# Reshaping a minibinder against FixT

A phenylalanine juts from a helix of FixT, a transcriptional regulator protein from the Sinorhizobium/Ensifer group. Around it lie small residues, a few charged side chains and a neighbouring loop that leads into another helix. A 94-residue minibinder meets this surface with its third and fourth helices.

Target sequence: MLDGKTIIVVAADQGLRRSVAFALEVEGYYTESYDSVQKSEASCREALCAIVDDDILRTEPQAAAQFLSNRGGRAILLVDGLSALQPPVDYATLTKPFTGADLLGVINSLVVAAK

Starting binder: SFLRFLLFFFKRHRHTLDREGFRFLLERLKSSIKALARKNKKNGKNAYLYKFVLEYLYKLYQQVSRYFKNGKKPSEELKDKIERFLEKVVEDLA

This is the structural model for those sequences.
Amino acid sequence: MLDGKTIIVVAADQGLRRSVAFALEVEGYYTESYDSVQKSEASCREALCAIVDDDILRTEPQAAAQFLSNRGGRAILLVDGLSALQPPVDYATLTKPFTGADLLGVINSLVVAAK
Amino acid sequence: SFLRFLLFFFKRHRHTLDREGFRFLLERLKSSIKALARKNKKNGKNAYLYKFVLEYLYKLYQQVSRYFKNGKKPSEELKDKIERFLEKVVEDLA
Repeated sequence: MLDGKTIIVVAADQGLRRSVAFALEVEGYYTESYDSVQKSEASCREALCAIVDDDILRTEPQAAAQFLSNRGGRAILLVDGLSALQPPVDYATLTKPFTGADLLGVINSLVVAAK
Repeated sequence: SFLRFLLFFFKRHRHTLDREGFRFLLERLKSSIKALARKNKKNGKNAYLYKFVLEYLYKLYQQVSRYFKNGKKPSEELKDKIERFLEKVVEDLA
């Protein structure tokens, strides 16, 4: 049980936001979904981690890069195929397409690494 | 919708369901979700959603089956997971 831990989901695509939220919420996480990093700023300080679609990095690159780097490694960037040629050191990546199990595995790795 | 019926059915009977009751619930849920997935396949917007839903349903199916195979009834924790799943399915798919 994750004692009220919240995960932030930021993606322009509503379908992706809904899908990621479902995969997390059935496992007992709370989620807050946004279509921009700016909208998530009020909630992100206490979140367990943030999941950001790479489309966000393309549409608001400076804000998204700063958002990801400010998480202390508690962030996951969802990337298309080979577009993740140089992943940043201080956050994880997860390549599309992925399963719910893939997503949960990355989250669990972040939680373990933070201890 | 039929998904809402399944949710209310489970809520009302969760303490008395036997093996056949759980099997009926989960098989009907699987069939309904697959039918919705076929209807919404055209635009691809929900490809991850239905995949994740069926993936989690399969995990629940395995857990329920394991309890009955061991001569036990599903725990209250597992029933909570099933109810939460049904609530999310109704919210997201219905």

All structures and binding changes here come from computation, not from the lab. Each candidate makes one or more swaps in the current lead, the best design so far, and is compared with it.

## Helix 3 opposite the target's F22 and V26

Against the target, the Y56H variant is predicted to perform better than the starting binder. The tyrosine, on helix 3, rests against the target's V26 and hydrogen bonds to its backbone. Histidine gives up that bond but keeps the side-chain contact, so a smaller ring may simply fit here more comfortably. Y56H becomes the current lead.

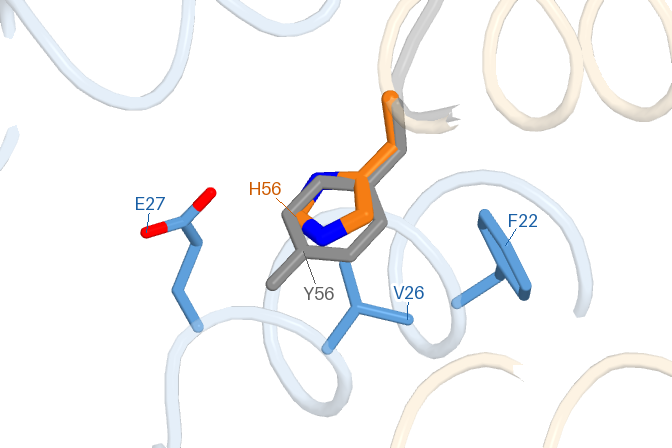
Y56H near F22, V26 and E27, with the old side chain in gray, the new one in orange and the target's residues in blue. Dashes in these pictures mark polar contacts in a single prediction; only those that persist from model to model count as bonds in the text.

The binder with V53M+Q62R is a stronger predicted hit than the current lead. Both positions lie on helix 3. Methionine, like valine, touches the target's F22, and its longer, flexible chain may mould better to the ring. Position 62 has no lasting contact with the target before or after. Since the swaps arrive together, neither can claim the gain alone, and both carry forward.

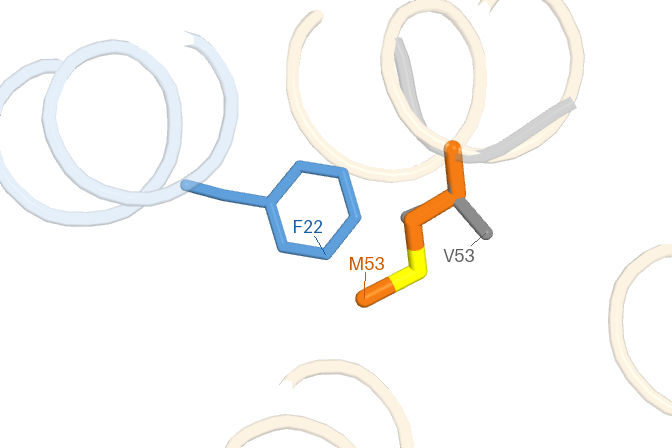
V53M beside the target's F22.

Relative to the current lead, H56E seems to strongly disfavor complex formation in the model. In the lead as it now stands, H56 both touches the target's V26 and hydrogen bonds to its E27. Glutamate keeps the V26 contact but puts a negative charge beside E27, and that repulsion is a likely cause. The binder's E55 also loses its close fit against the target's G100. A new salt bridge from the binder's K81 to E27 does not rescue the candidate, and H56 stays.

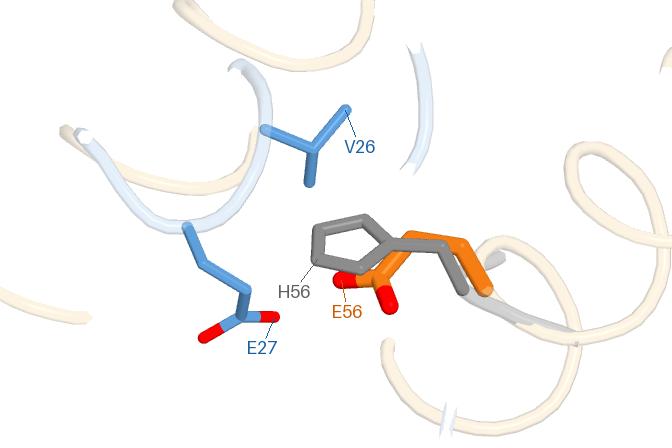
H56E with the target's V26 and E27.

## Helix 4, F52 and the loop before helix 3

The K79Q swap is predicted to be neutral with respect to affinity. Neither lysine nor glutamine at this helix 4 position holds a contact with the target, which probably explains why removing the charge matters so little. The lead is unchanged.

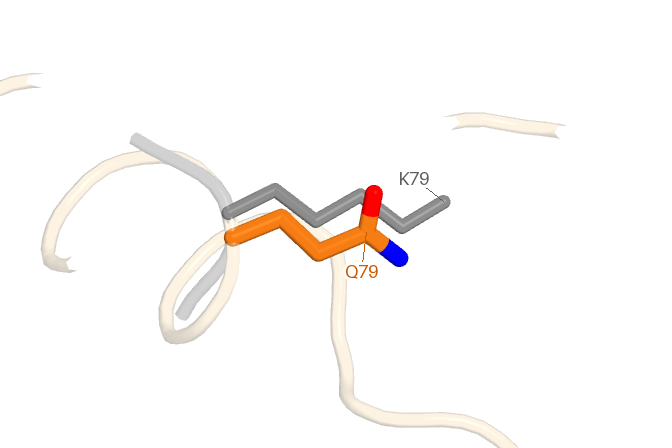
K79Q, with no target residue near enough to be drawn.

The binder is next changed by F52Y, and the computed result is a large impairment of binding. F52, on helix 3, nestles between the target's S19, F22 and A23 on one side and F98, T99 and G100 on the other. Tyrosine adds a hydrogen bond to the F98 backbone but loses touch with F22, while the binder's E55 again eases away from G100. The space appears to suit a plain phenyl ring, with even an added hydroxyl disturbing the fit. F52 is retained.

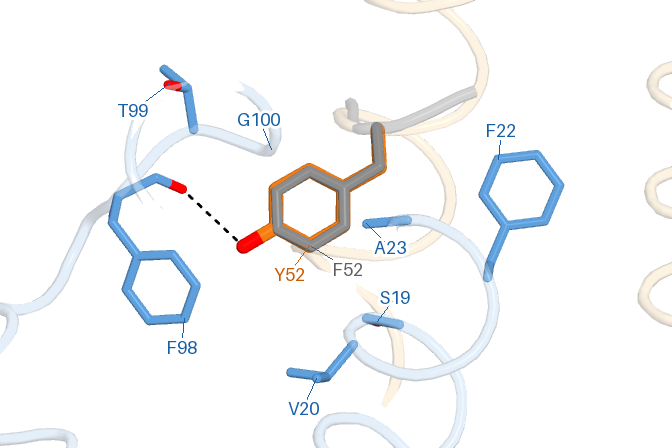
F52Y among the target's S19, V20, F22, A23, F98, T99 and G100.

The N46S variant is expected to perform on par with the current lead. N46 sits in a binder loop and only grazes the target's G15 and R18, and the shorter serine makes no consistent contact. So light a touch seems to contribute little, and the swap is not adopted.

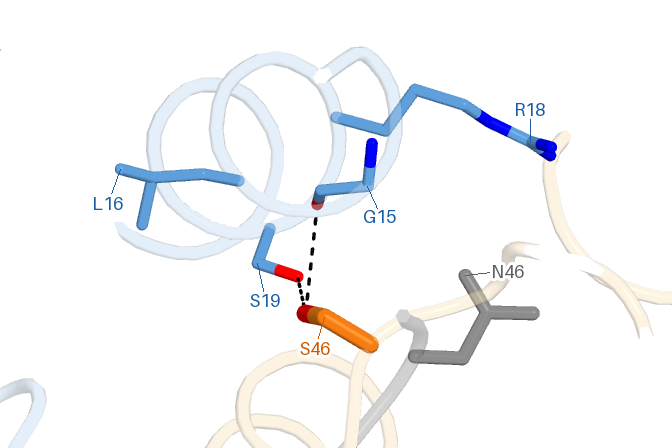
N46S near the target's G15, L16, R18 and S19.

With R84L, the binder is a stronger predicted hit than the current lead. Arginine and leucine both lean from helix 4 onto the target's V26. A compact hydrocarbon side chain is plausibly a better partner for valine than a long, charged one that prefers water. The gain comes even though the binder's E91 now lies near the target's like-charged E25. R84L joins the lead.

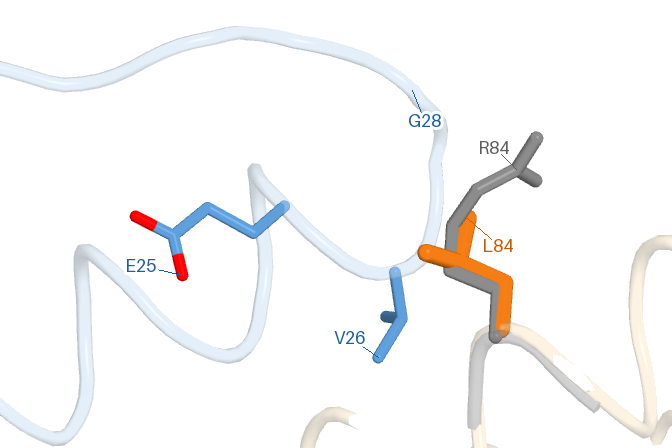
R84L beside the target's E25, V26 and G28.

## The face of helix 3 from Y48 to H56

In the prediction, E55I appears to weigh heavily against complex formation. The binder's E55 lies against the target's G100 and hydrogen bonds to the backbone of G100 and A101. These residues begin a helix, where free backbone NH groups typically welcome a carboxylate. Isoleucine cannot accept such bonds and drops out of the interface, and the bond from the binder's H56 to the target's E27 goes too. The lead keeps E55.

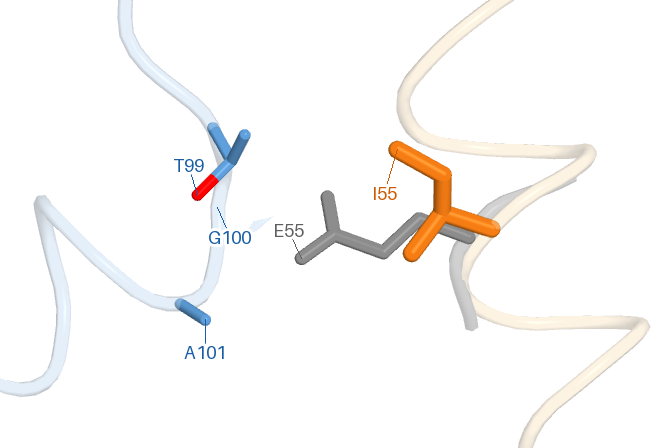
E55I next to the target's T99, G100 and A101.

The Y48V+L49N pair sharply reduces predicted affinity. In the lead, Y48 covers the target's L16, P97 and F98, while L49 lies against S19 and F22 and makes a backbone hydrogen bond with S19. In the candidate the binder shifts, so that V48 meets R18, S19 and F22 instead, and N49 keeps only the backbone bond. The binder's F52 also parts from F22 and G100. Lost hydrophobic coverage is a reasonable explanation, though the two swaps cannot be separated. Neither is kept.

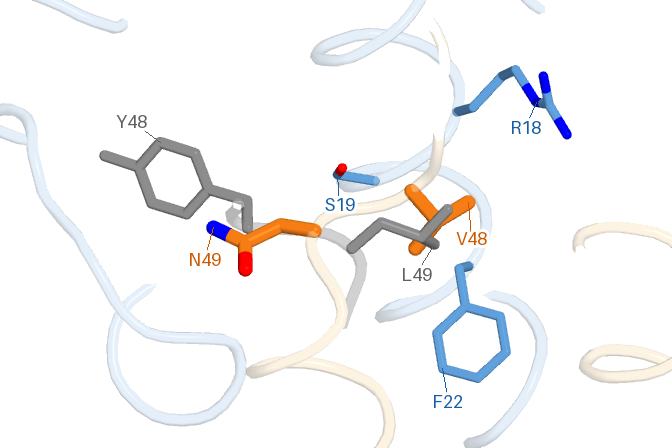
Y48V+L49N near the target's R18, S19 and F22, with the old binder laid onto the new pose.

When the binder is changed by L49H+K88L, modelled binding is severely impaired. H49 preserves leucine's contacts and adds a hydrogen bond to the target's S19. On helix 4, L88 still touches the target's F22, E25 and V26, but cannot form lysine's salt bridge with E25. Elsewhere, the binder's F52 loses F22 and its D92 loses a backbone hydrogen bond with R18. The missing salt bridge, the polar ring at 49 or both could be responsible, and the lead stands.

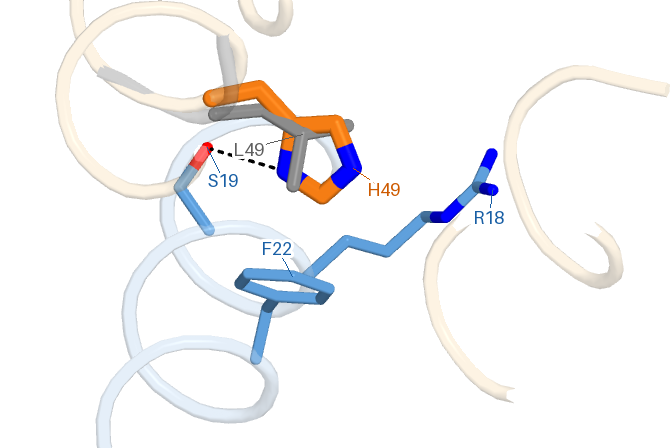
L49H with the target's R18, S19 and F22.

Against the target, N46K+F52H is predicted to perform far worse than the current lead. The model cannot place this binder reliably, so there are no new contacts to read. N46 only brushes the target's G15, R18 and S19, whereas F52 is deeply engaged. That makes the smaller, more polar histidine the likelier culprit, although this candidate cannot prove it. Both swaps are dropped.

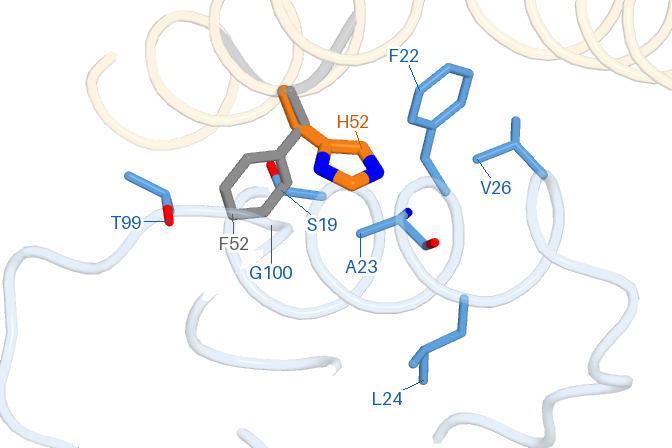
F52H near the target's S19, F22, A23, L24, V26, T99 and G100, with the variant laid onto the earlier design's pose.

The binder carrying E55K is a much weaker predicted hit, and its position on the target becomes uncertain. Lysine cannot accept hydrogen bonds from the target's G100 and A101 backbone, and a positive charge is generally unwelcome at the start of a helix. Together with E55I, this suggests that the position needs an acceptor such as glutamate, which stays.

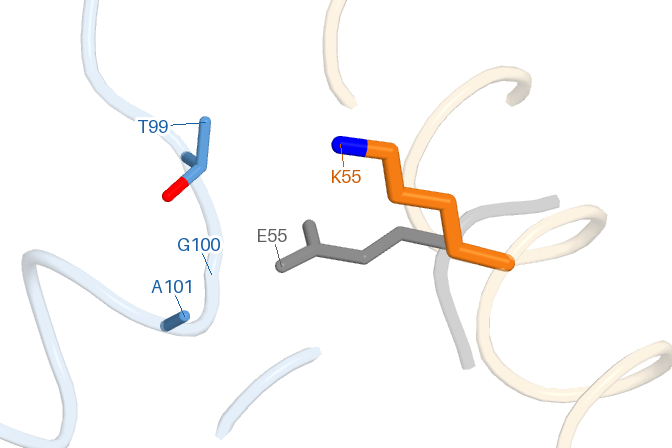
E55K by the target's T99, G100 and A101.

Relative to the current lead, L49S+F52H seems to greatly disfavor the modelled complex. Again no dependable binding arrangement emerges. The swaps make both of the binder's hydrophobic partners for the target's S19 and F22 smaller and more polar, which may leave too little to seat helix 3. Their separate effects are unknown, and neither carries forward.

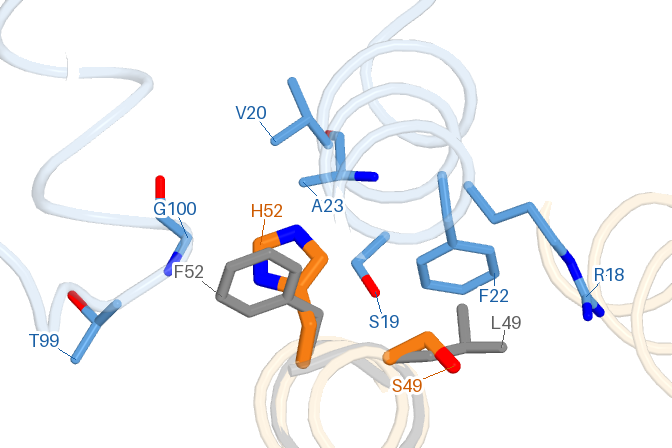
L49S+F52H near the target's R18, S19, V20, F22, A23, T99 and G100, with the variant laid onto the earlier design's pose.

The L49V swap reduces expected affinity by a wide margin. Valine keeps the backbone bond with the target's S19 and still touches S19 and F22, and the binder's D92 even gains a salt bridge with R18. The contacts do not explain the loss. Valine is shorter than leucine and less at home in a helix, so shape may count as well as hydrophobicity. L49 remains.

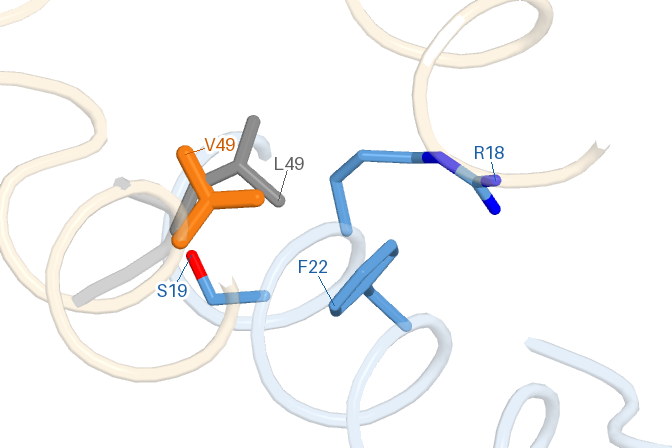
L49V beside the target's R18, S19 and F22.

The binder is changed by F52W+H56N, and a large impairment of predicted binding follows. Tryptophan reaches the target's V20 but loses F22. Asparagine only skims F22, V26 and E27, without histidine's hydrogen bond. Between the two swaps, the binder's E55 loses its whole hold on G100 and A101. The bulkier ring may push helix 3 out of place, but the weakened contact at 56 could contribute too. The lead is unchanged.

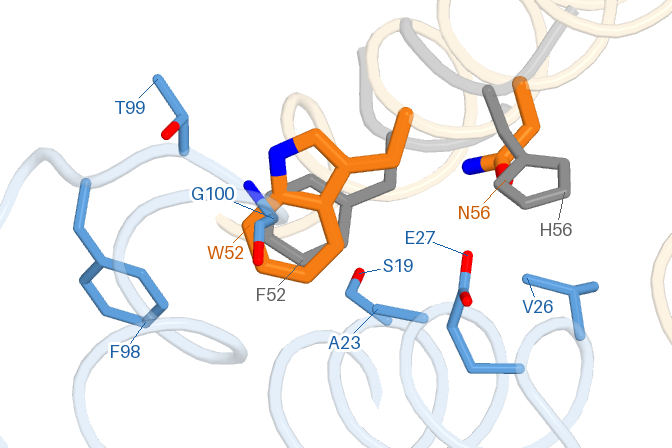
F52W+H56N among the target's S19, A23, V26, E27, F98, T99 and G100.

## The surface from the target's R18 to E27

The M53E variant is computed to perform worse than the current lead. Glutamate still touches the target's F22, but the binder's L49 loses its contacts with both S19 and F22. New links from the binder's N46 to the G15 backbone and from D92 to R18 and F22 do not make up for this. A carboxylate is probably a poorer neighbour for the phenyl ring than valine or methionine, and M53 stays.

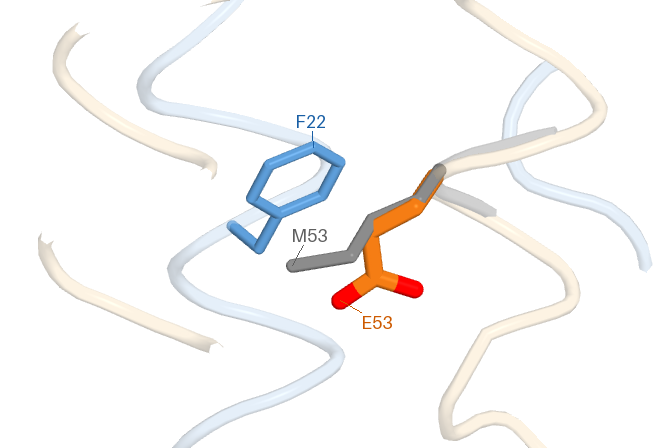
M53E against the target's F22.

With F85K+D92N, both on helix 4, the binder is a far weaker predicted hit. F85 rests against the target's F22, whereas K85 leaves the ring and makes only glancing contact with V26 and E27. N92 keeps the backbone bond with R18 and picks up F22. The binder's L84 also loses V26, and its H56 loses the bond to E27. Removing an aromatic partner of F22 is the more plausible cause, though neither swap is tested alone. Both are discarded.

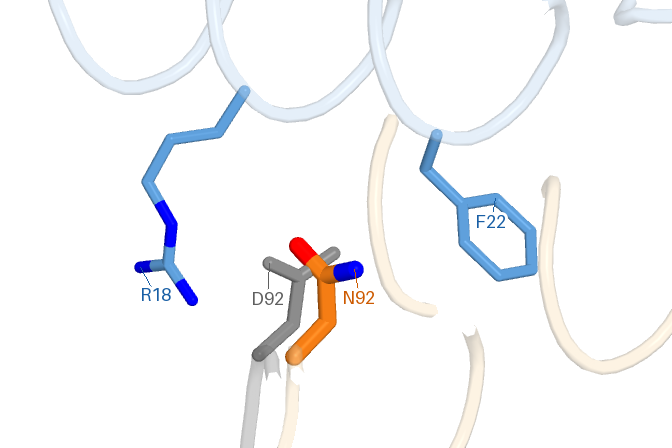
D92N near the target's R18 and F22.

Compared with the current lead, K59E seems to disfavor complex formation in the prediction. K59, on helix 3, forms a salt bridge with the target's E27, while glutamate finds no stable partner. The lost charge pair probably accounts for the decline, which a new salt bridge between the binder's D92 and the target's R18 does not offset. K59 is kept.

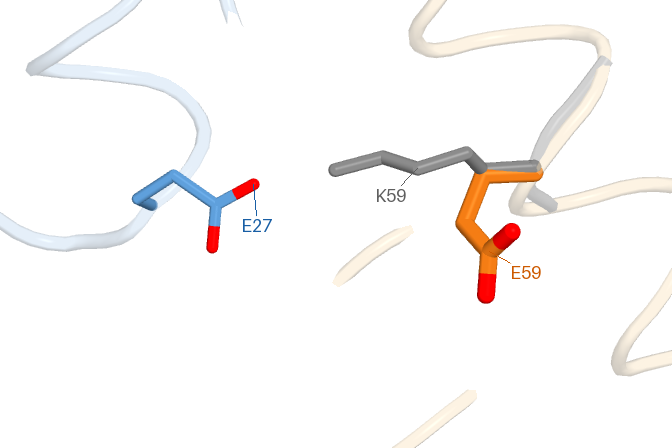
K59E with the target's E27.

## The whole interface

The best design overall carries V53M+Y56H+Q62R+R84L. Its predicted binding is far better than that of the starting binder, and its interface is modelled with confidence.

Final binder: SFLRFLLFFFKRHRHTLDREGFRFLLERLKSSIKALARKNKKNGKNAYLYKFMLEHLYKLYRQVSRYFKNGKKPSEELKDKIELFLEKVVEDLA

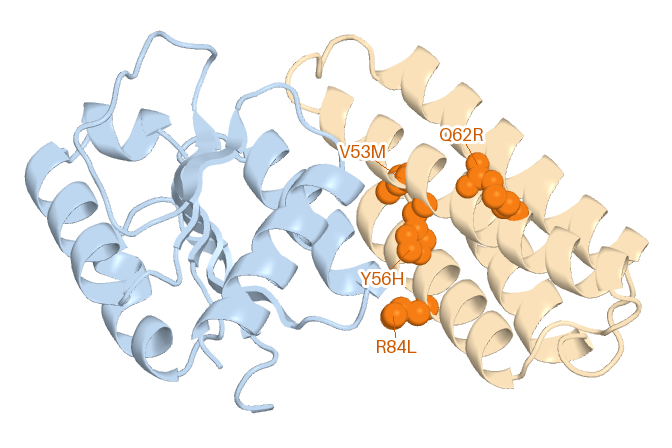
The final complex, with the target in pale blue, the binder in pale orange and the side chains that differ from the start as orange spheres.

The predictions favor a hydrophobic surround for the target's F22, supplied by the binder's L49, F52, M53, F85 and V89, with Y48 covering the target's L16, P97 and F98 nearby. Shape appears to matter, since neither tyrosine at 52 nor valine at 49 can stand in for the original. Beside the target's V26, they favor leucine at 84 and histidine at 56.

Around this core, the predictions favor glutamate at 55 for the target's G100 and A101 backbone, and lysine at 59 along with H56 for E27. K88 pairs with the target's E25, though its value is never tested alone. Binder positions 46 and 79 tolerate serine and glutamine, respectively, without benefit.

The changes to avoid are acidic side chains facing E27 or at 53, the loss of the acceptor at 55, and swaps that thin the hydrophobic cover on F22. In these models, an extra hydrogen bond or salt bridge does not repay a disturbed core.